User: The target is large ribosomal subunit protein uL29 from Candidatus Komeilibacteria: MKMREIKELTAKQISEKLSELRAQIRDMRFKIASQQTKNVRELRTVRKNIARMLTVQNTKHEEQEVKK

The starting design is an antibody Fv: VH: QVQLVQSGAEVKKPGSSVKVSCKASGGTFSSYVISWVRQAPGQGLEWMGSILVNKGETNYAQKFQGRVTITADESTSTAYMELSSLRSEDTAVYYCARDTDDFGFHWGQGTLVTVSS VL: DIQMTQSPSSVSASVGDRVTITCRASQGVDEFFNWYQQKPGKAPKLLIYAASKLDSGVPSRFSGSGSGTDFTLTISSLQPEDFATYYCQQYLLGMTFGQGTKVEIK

Here is the predicted structure of the unmutated complex.
Amino acid sequence: MKMREIKELTAKQISEKLSELRAQIRDMRFKIASQQTKNVRELRTVRKNIARMLTVQNTKHEEQEVKK
Amino acid sequence: QVQLVQSGAEVKKPGSSVKVSCKASGGTFSSYVISWVRQAPGQGLEWMGSILVNKGETNYAQKFQGRVTITADESTSTAYMELSSLRSEDTAVYYCARDTDDFGFHWGQGTLVTVSS
Amino acid sequence: DIQMTQSPSSVSASVGDRVTITCRASQGVDEFFNWYQQKPGKAPKLLIYAASKLDSGVPSRFSGSGSGTDFTLTISSLQPEDFATYYCQQYLLGMTFGQGTKVEIK
């Protein structure tokens, strides 16, 4: 998911997506760790999306503080 | 914020089994991984196995395959590690650890298990 | 299994010294790598996660670097409370710890 698309989400939508991505990455990490899959590339992609979501979440929080 | 509280120290005889508990409080349990790591006196850290709590899936270190059983009870937020056929070299502090959202681990206080005649 | 090799096994240093501990993985572990501090009679404490990120409440004199197979923990100015044993850990395939590095204050 691109930063541009993430920036269009509401804070609530970002929070819901973060919860989904964290559950996904934990399952993927466990499967990689137990050698059920070798798809480390996909795990890195999900990790990057989590980082992007957190960055935008922090930016939206700061913008809301300023407008008040 | 999450605390992992383990059961008390145990003294066991060779050939017996031990079951150590690890209760999570003040935080989420079901969506996380619980790992068990031991440390013999004066030695380093040795991973025994892990459980993905909400799916009940386990991953055991090869050294312990066949002797260790890791389980979890979501209703009580408690994980268990049972080690069978105990030997004197199994004397160690046994730790549980829960992963964080950032893939670090936060640890319980440890449970000393002493195996002696 | 991924083997984790720490160097040195021990170090004796003075307060204020810069201390560097290295850890080598037998195969690449990406950034799935942590550093822990352990004091006698205590559980390990997370210092660094994802190779380089400080855990909450960890003093800024601790830093981590590296990726893949070669990782470094640095204490920029050693303090008396930093007497401890330090462990590296990979969590890409199972979980493996280095053998530990004991830091002693001279």

How does it sit on the target?

Reply: All structures and outcomes here are computed, not measured. Numbering is sequential along each chain; binder residues carry VH or VL, and the rest are the target's.

The Fv covers a helical, arginine-rich surface. In CDR-H3, VH D99 forms salt bridges with R26 and R29, and VH D101 with R22 and R26. In CDR-L1, VL D30 pairs with R44. Among these charges, VH V33 and VH L52 lie against R26 and F30, VH F103 against I25 and R29, and VL F32 against V40 and L43.

User: What does the first trial, VH E57->K/D99->E with VL Y91->G, do?

Reply: It is predicted to improve binding and becomes the best design so far. In CDR-H2, VH K57 replaces a like-charge encounter with D27 by a salt bridge, though it sits near positive K31. VH E99 keeps both arginine partners, and VL G91 trades ring contact with R29 for a backbone hydrogen bond. No single change can be given the credit.

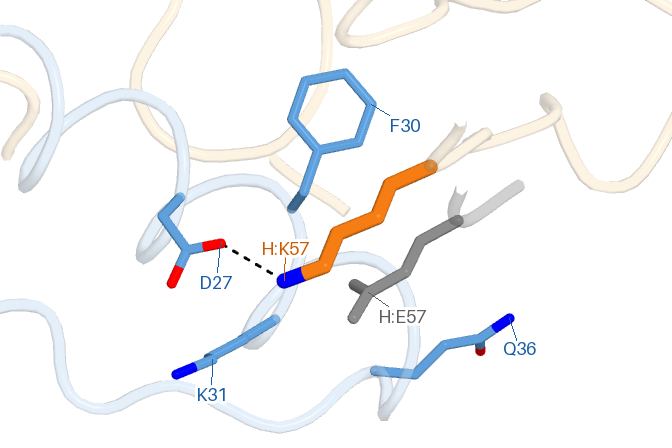
VH E57->K near D27, F30 and K31, with the old side chain gray, the new one orange and target residues blue. Only one of the repeated predictions is pictured each time, with dashes for its possible hydrogen bonds; the text goes by what most predictions agree on, which may be fewer bonds.

User: Building on that, what about VH S50->Y/N59->D with VL E31->A?

Reply: This is predicted to impair binding severely. Beforehand, VH S50 and VH N59 touch F30, and VL E31 pairs with R47. The variant cannot be placed reliably, so crowding at F30 and a lost charge pair are only possible causes.

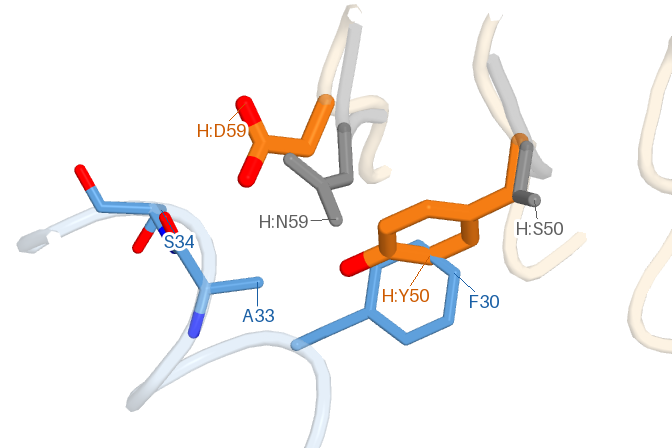
VH S50->Y/N59->D near F30, A33 and S34, overlaid on the earlier design's pose.

User: And VL G28->T?

Reply: Predicted binding is about the same, so the glycine stays. Its backbone hydrogen bond to R44 gives way to a glancing threonine contact, suggesting that this bond matters little.

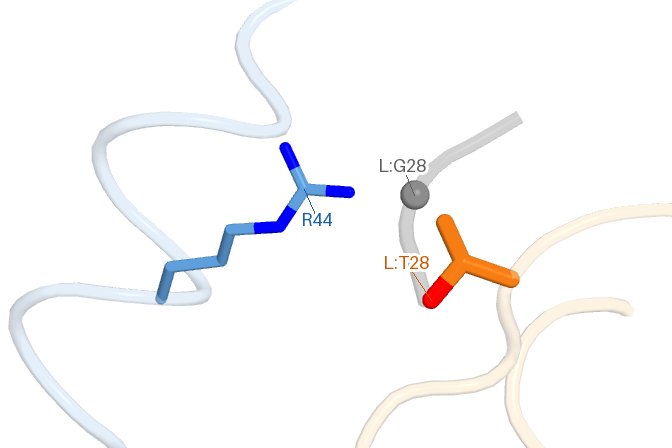
VL G28->T beside R44.

User: What happens with VL D30->E?

Reply: The change is predicted to improve binding and is carried forward. Glutamate keeps the R44 salt bridge and also rests against V40 and R44. Its extra methylene probably lets it fit the surface while still pairing its charge.

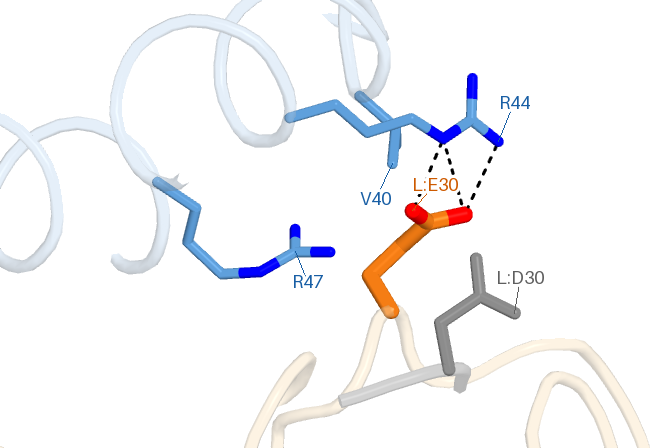
VL D30->E near V40, R44 and R47, with the old binder overlaid on the new pose.

User: How does VH D102->W with VL F32->R fare?

Reply: It is predicted to impair binding greatly, leaving no dependable pose. In the best design so far, VH D102 only grazes R22, while VL F32 nestles among I25, R29, L43 and R47. Another arginine there may be repelled, though the bulky tryptophan could also contribute.

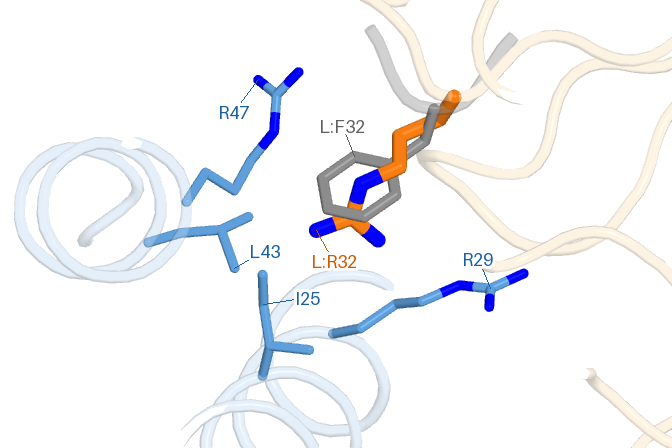
VL F32->R among I25, R29, L43 and R47.

User: What about VL E30->D/F32->P?

Reply: This pair is predicted to impair binding sharply, and its placement is uncertain. VL D30 already supports a pose in earlier designs, which points to the proline. It removes the aromatic ring from I25 and L43 and may distort CDR-L1.

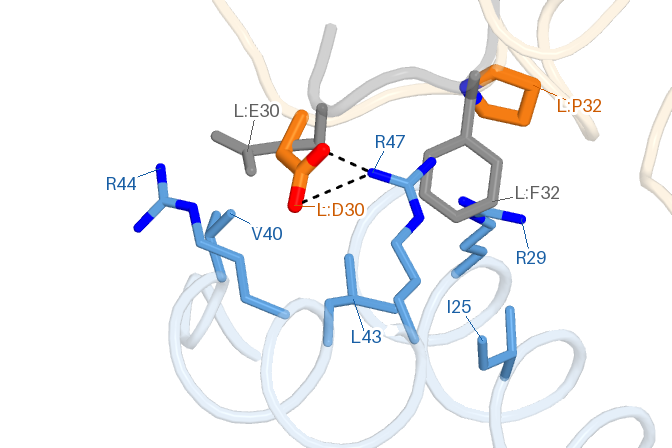
VL E30->D/F32->P near I25, R29, V40, L43, R44 and R47.

User: And VH Y32->D/L52->F/F103->V?

Reply: Together they are predicted to impair binding heavily. All three original side chains meet R26, with VH L52 also reaching D27 and F30, and VH F103 reaching R22 and I25. Reshaping them may dismantle the enclosure around R26, but there is no trustworthy pose to check.

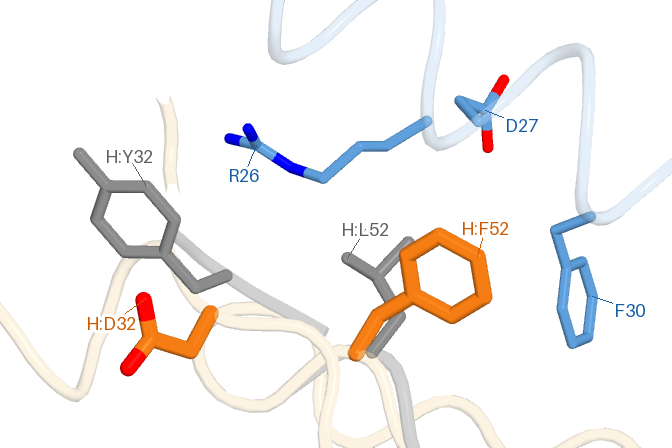
VH Y32->D/L52->F near R26, D27 and F30.

User: What comes of VH S31->D with VL E30->Y?

Reply: The trial is predicted to impair binding. In CDR-H1, VH D31 adds a salt bridge to R26, but VH Y32, VH V33 and VH L52 lose contact with that arginine. VL Y30 still lies against V40 and R44 but cannot pair charges. These losses plausibly outweigh the new bridge.

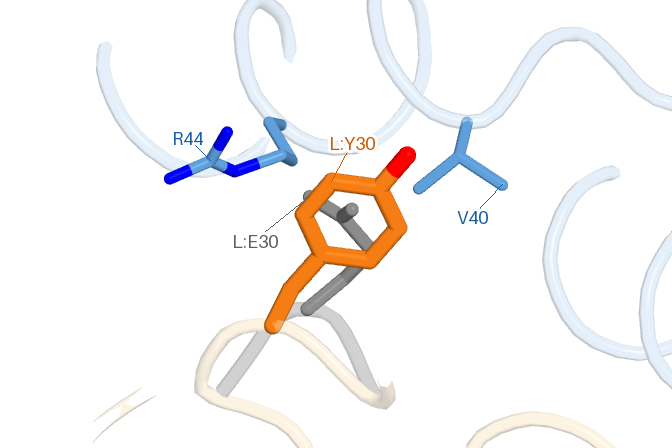
VL E30->Y near V40 and R44, with the old binder overlaid on the new pose.

User: What does VH V33->G do alone?

Reply: It is predicted to impair binding by a wide margin. Valine contacts R26 and F30, whereas glycine scarcely reaches R26. CDR-H3 gains contacts elsewhere but loses backbone hydrogen bonds to R22 and R26. This small hydrophobic side chain seems to help seat the surrounding loops.

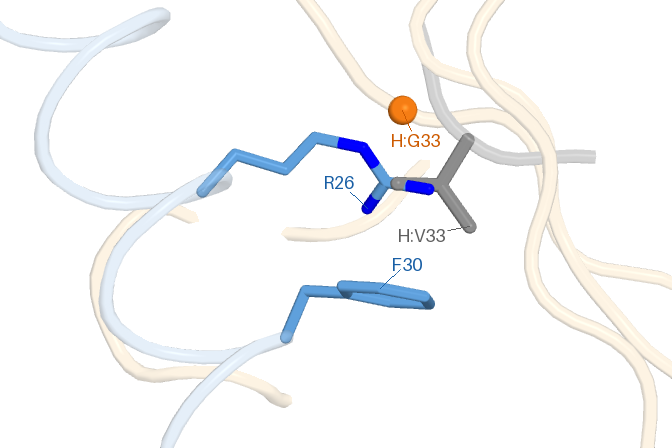
VH V33->G beside R26 and F30.

User: How about VH K55->R with VL L93->F?

Reply: Binding is predicted to hold roughly level, and neither change is kept. Arginine preserves the lysine's salt bridge to D27, and phenylalanine in CDR-L3 preserves the leucine's contact with I32. Each offers much the same chemistry as before.

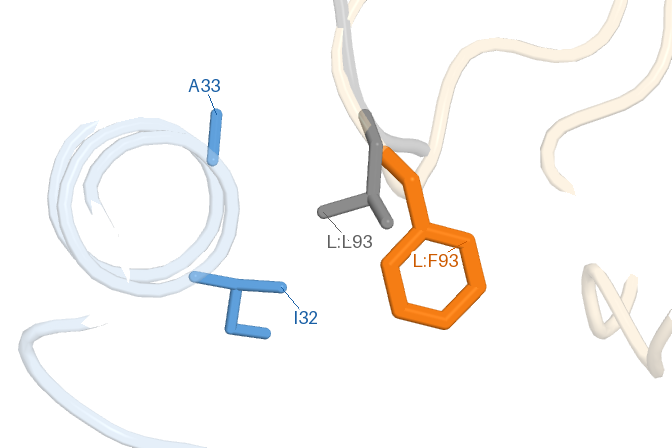
VL L93->F beside I32 and A33.

User: And VH L52->R with VL E31->Y/L92->W?

Reply: These are predicted to impair binding. VH R52 gains a salt bridge to D27, but VH K57 loses its own. VL Y31 gives up the R47 pairing without finding a steady partner, and VL W92 remains as peripheral as the leucine. The net loss of charge pairing may explain the result.

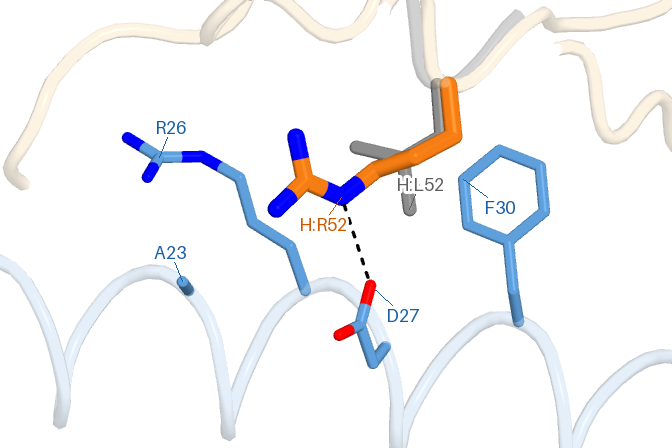
VH L52->R near R26, D27 and F30.

User: What about VH S50->V with VL F32->Y?

Reply: They are predicted to impair binding strongly, with no reliable placement. Valine adds branching where serine skims F30, and tyrosine adds a hydroxyl to the ring lying by I25 and L43. Either site may be short of room, and this trial cannot separate them.

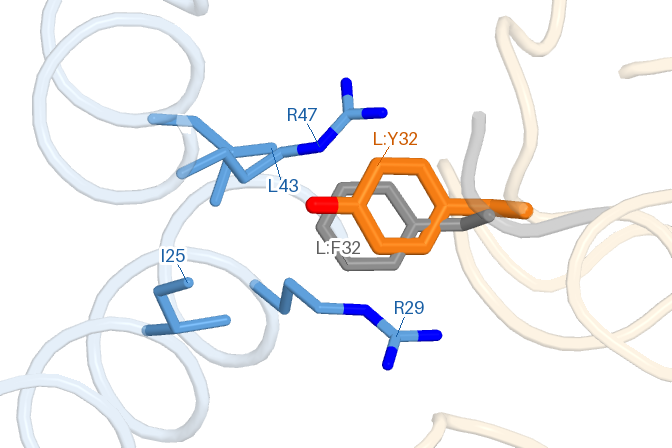
VL F32->Y among I25, R29, L43 and R47.

User: What follows from VH S50->Y/F103->Q with VL F32->Q?

Reply: The combination is predicted to impair binding severely, and its contacts cannot be assigned. Both phenylalanines originally cover I25 and neighboring arginines. Polar glutamines probably replace those rings poorly, although VH Y50 may also crowd F30.

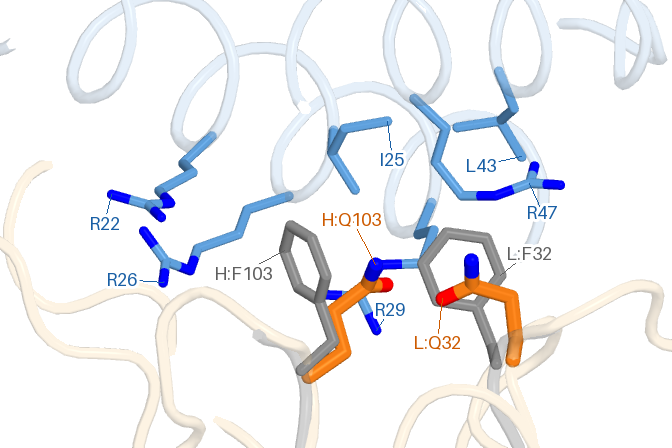
VH F103->Q and VL F32->Q near R22, I25, R26, R29, L43 and R47, overlaid on the earlier design's pose.

User: And VH F105->Y with VL L93->A?

Reply: This is predicted to improve binding, making it the best design so far. VL A93 keeps the I32 contact and adds A33, perhaps because a smaller side chain allows a closer approach. Neither ring at VH 105 touches the target steadily, so contacts cannot explain any share that change has.

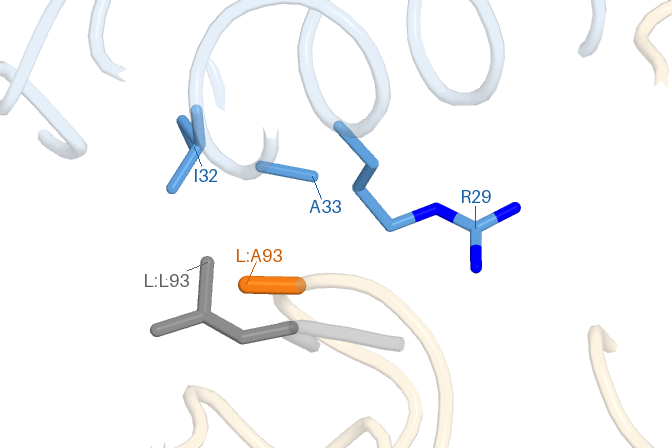
VL L93->A near R29, I32 and A33.

User: From there, what does VH Y32->S/I51->S with VL G94->S do?

Reply: Predicted binding is essentially unchanged, and the changes are not adopted. VH S32 loses the tyrosine's contact with R26, which appears dispensable here. VH 51 only brushes F30, and VL 94 only brushes A33, both before and after.

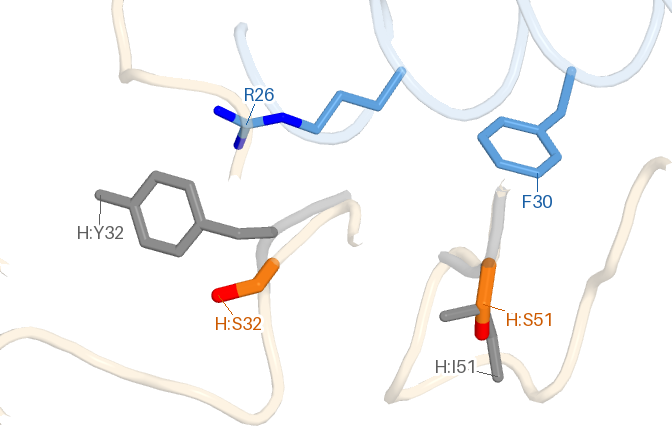
VH Y32->S/I51->S near R26 and F30.

User: Which design comes out best overall?

Reply: The one carrying VH E57->K/D99->E/F105->Y and VL D30->E/Y91->G/L93->A: VH: QVQLVQSGAEVKKPGSSVKVSCKASGGTFSSYVISWVRQAPGQGLEWMGSILVNKGKTNYAQKFQGRVTITADESTSTAYMELSSLRSEDTAVYYCARETDDFGYHWGQGTLVTVSS VL: DIQMTQSPSSVSASVGDRVTITCRASQGVEEFFNWYQQKPGKAPKLLIYAASKLDSGVPSRFSGSGSGTDFTLTISSLQPEDFATYYCQQGLAGMTFGQGTKVEIK

It is predicted to bind far better than the start, with moderate confidence in its modelled interface.

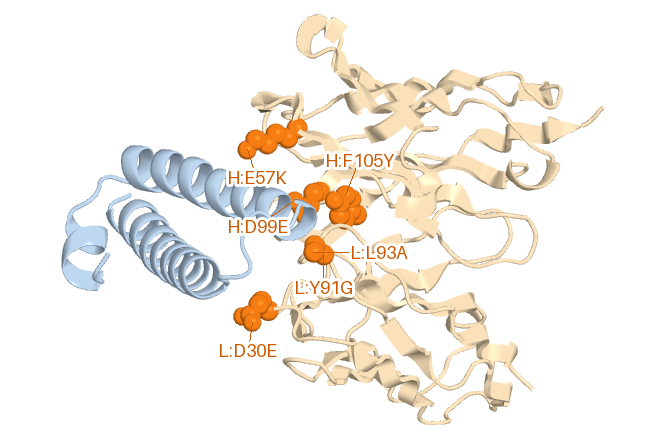
The final complex, with the target pale blue, the binder pale orange and side chains that differ from the start as orange spheres.

User: What does this target want from a binder?

Reply: The predictions favor acidic side chains facing its arginines: VH E99 and VH D101 for R22, R26 and R29, VL E31 for R47, and glutamate over aspartate at VL 30 for R44. Acidic D27 suits a positive partner such as VH K57.

They also favor fitted hydrophobic contacts: VH V33 and VH L52 against R26 and F30, and the rings of VH F103 and VL F32 around I25. Small residues at VL 91 and VL 93 accompany predicted gains, though neither is tested alone.

The clearest things to avoid are glycine at VH 33 and proline at VL 32. Every trial that otherwise replaces VL F32, enlarges VH S50, replaces VH L52 or VH F103, or removes the acid at VL 30 or VL 31 is also predicted to impair binding, but those warnings rest on combined changes.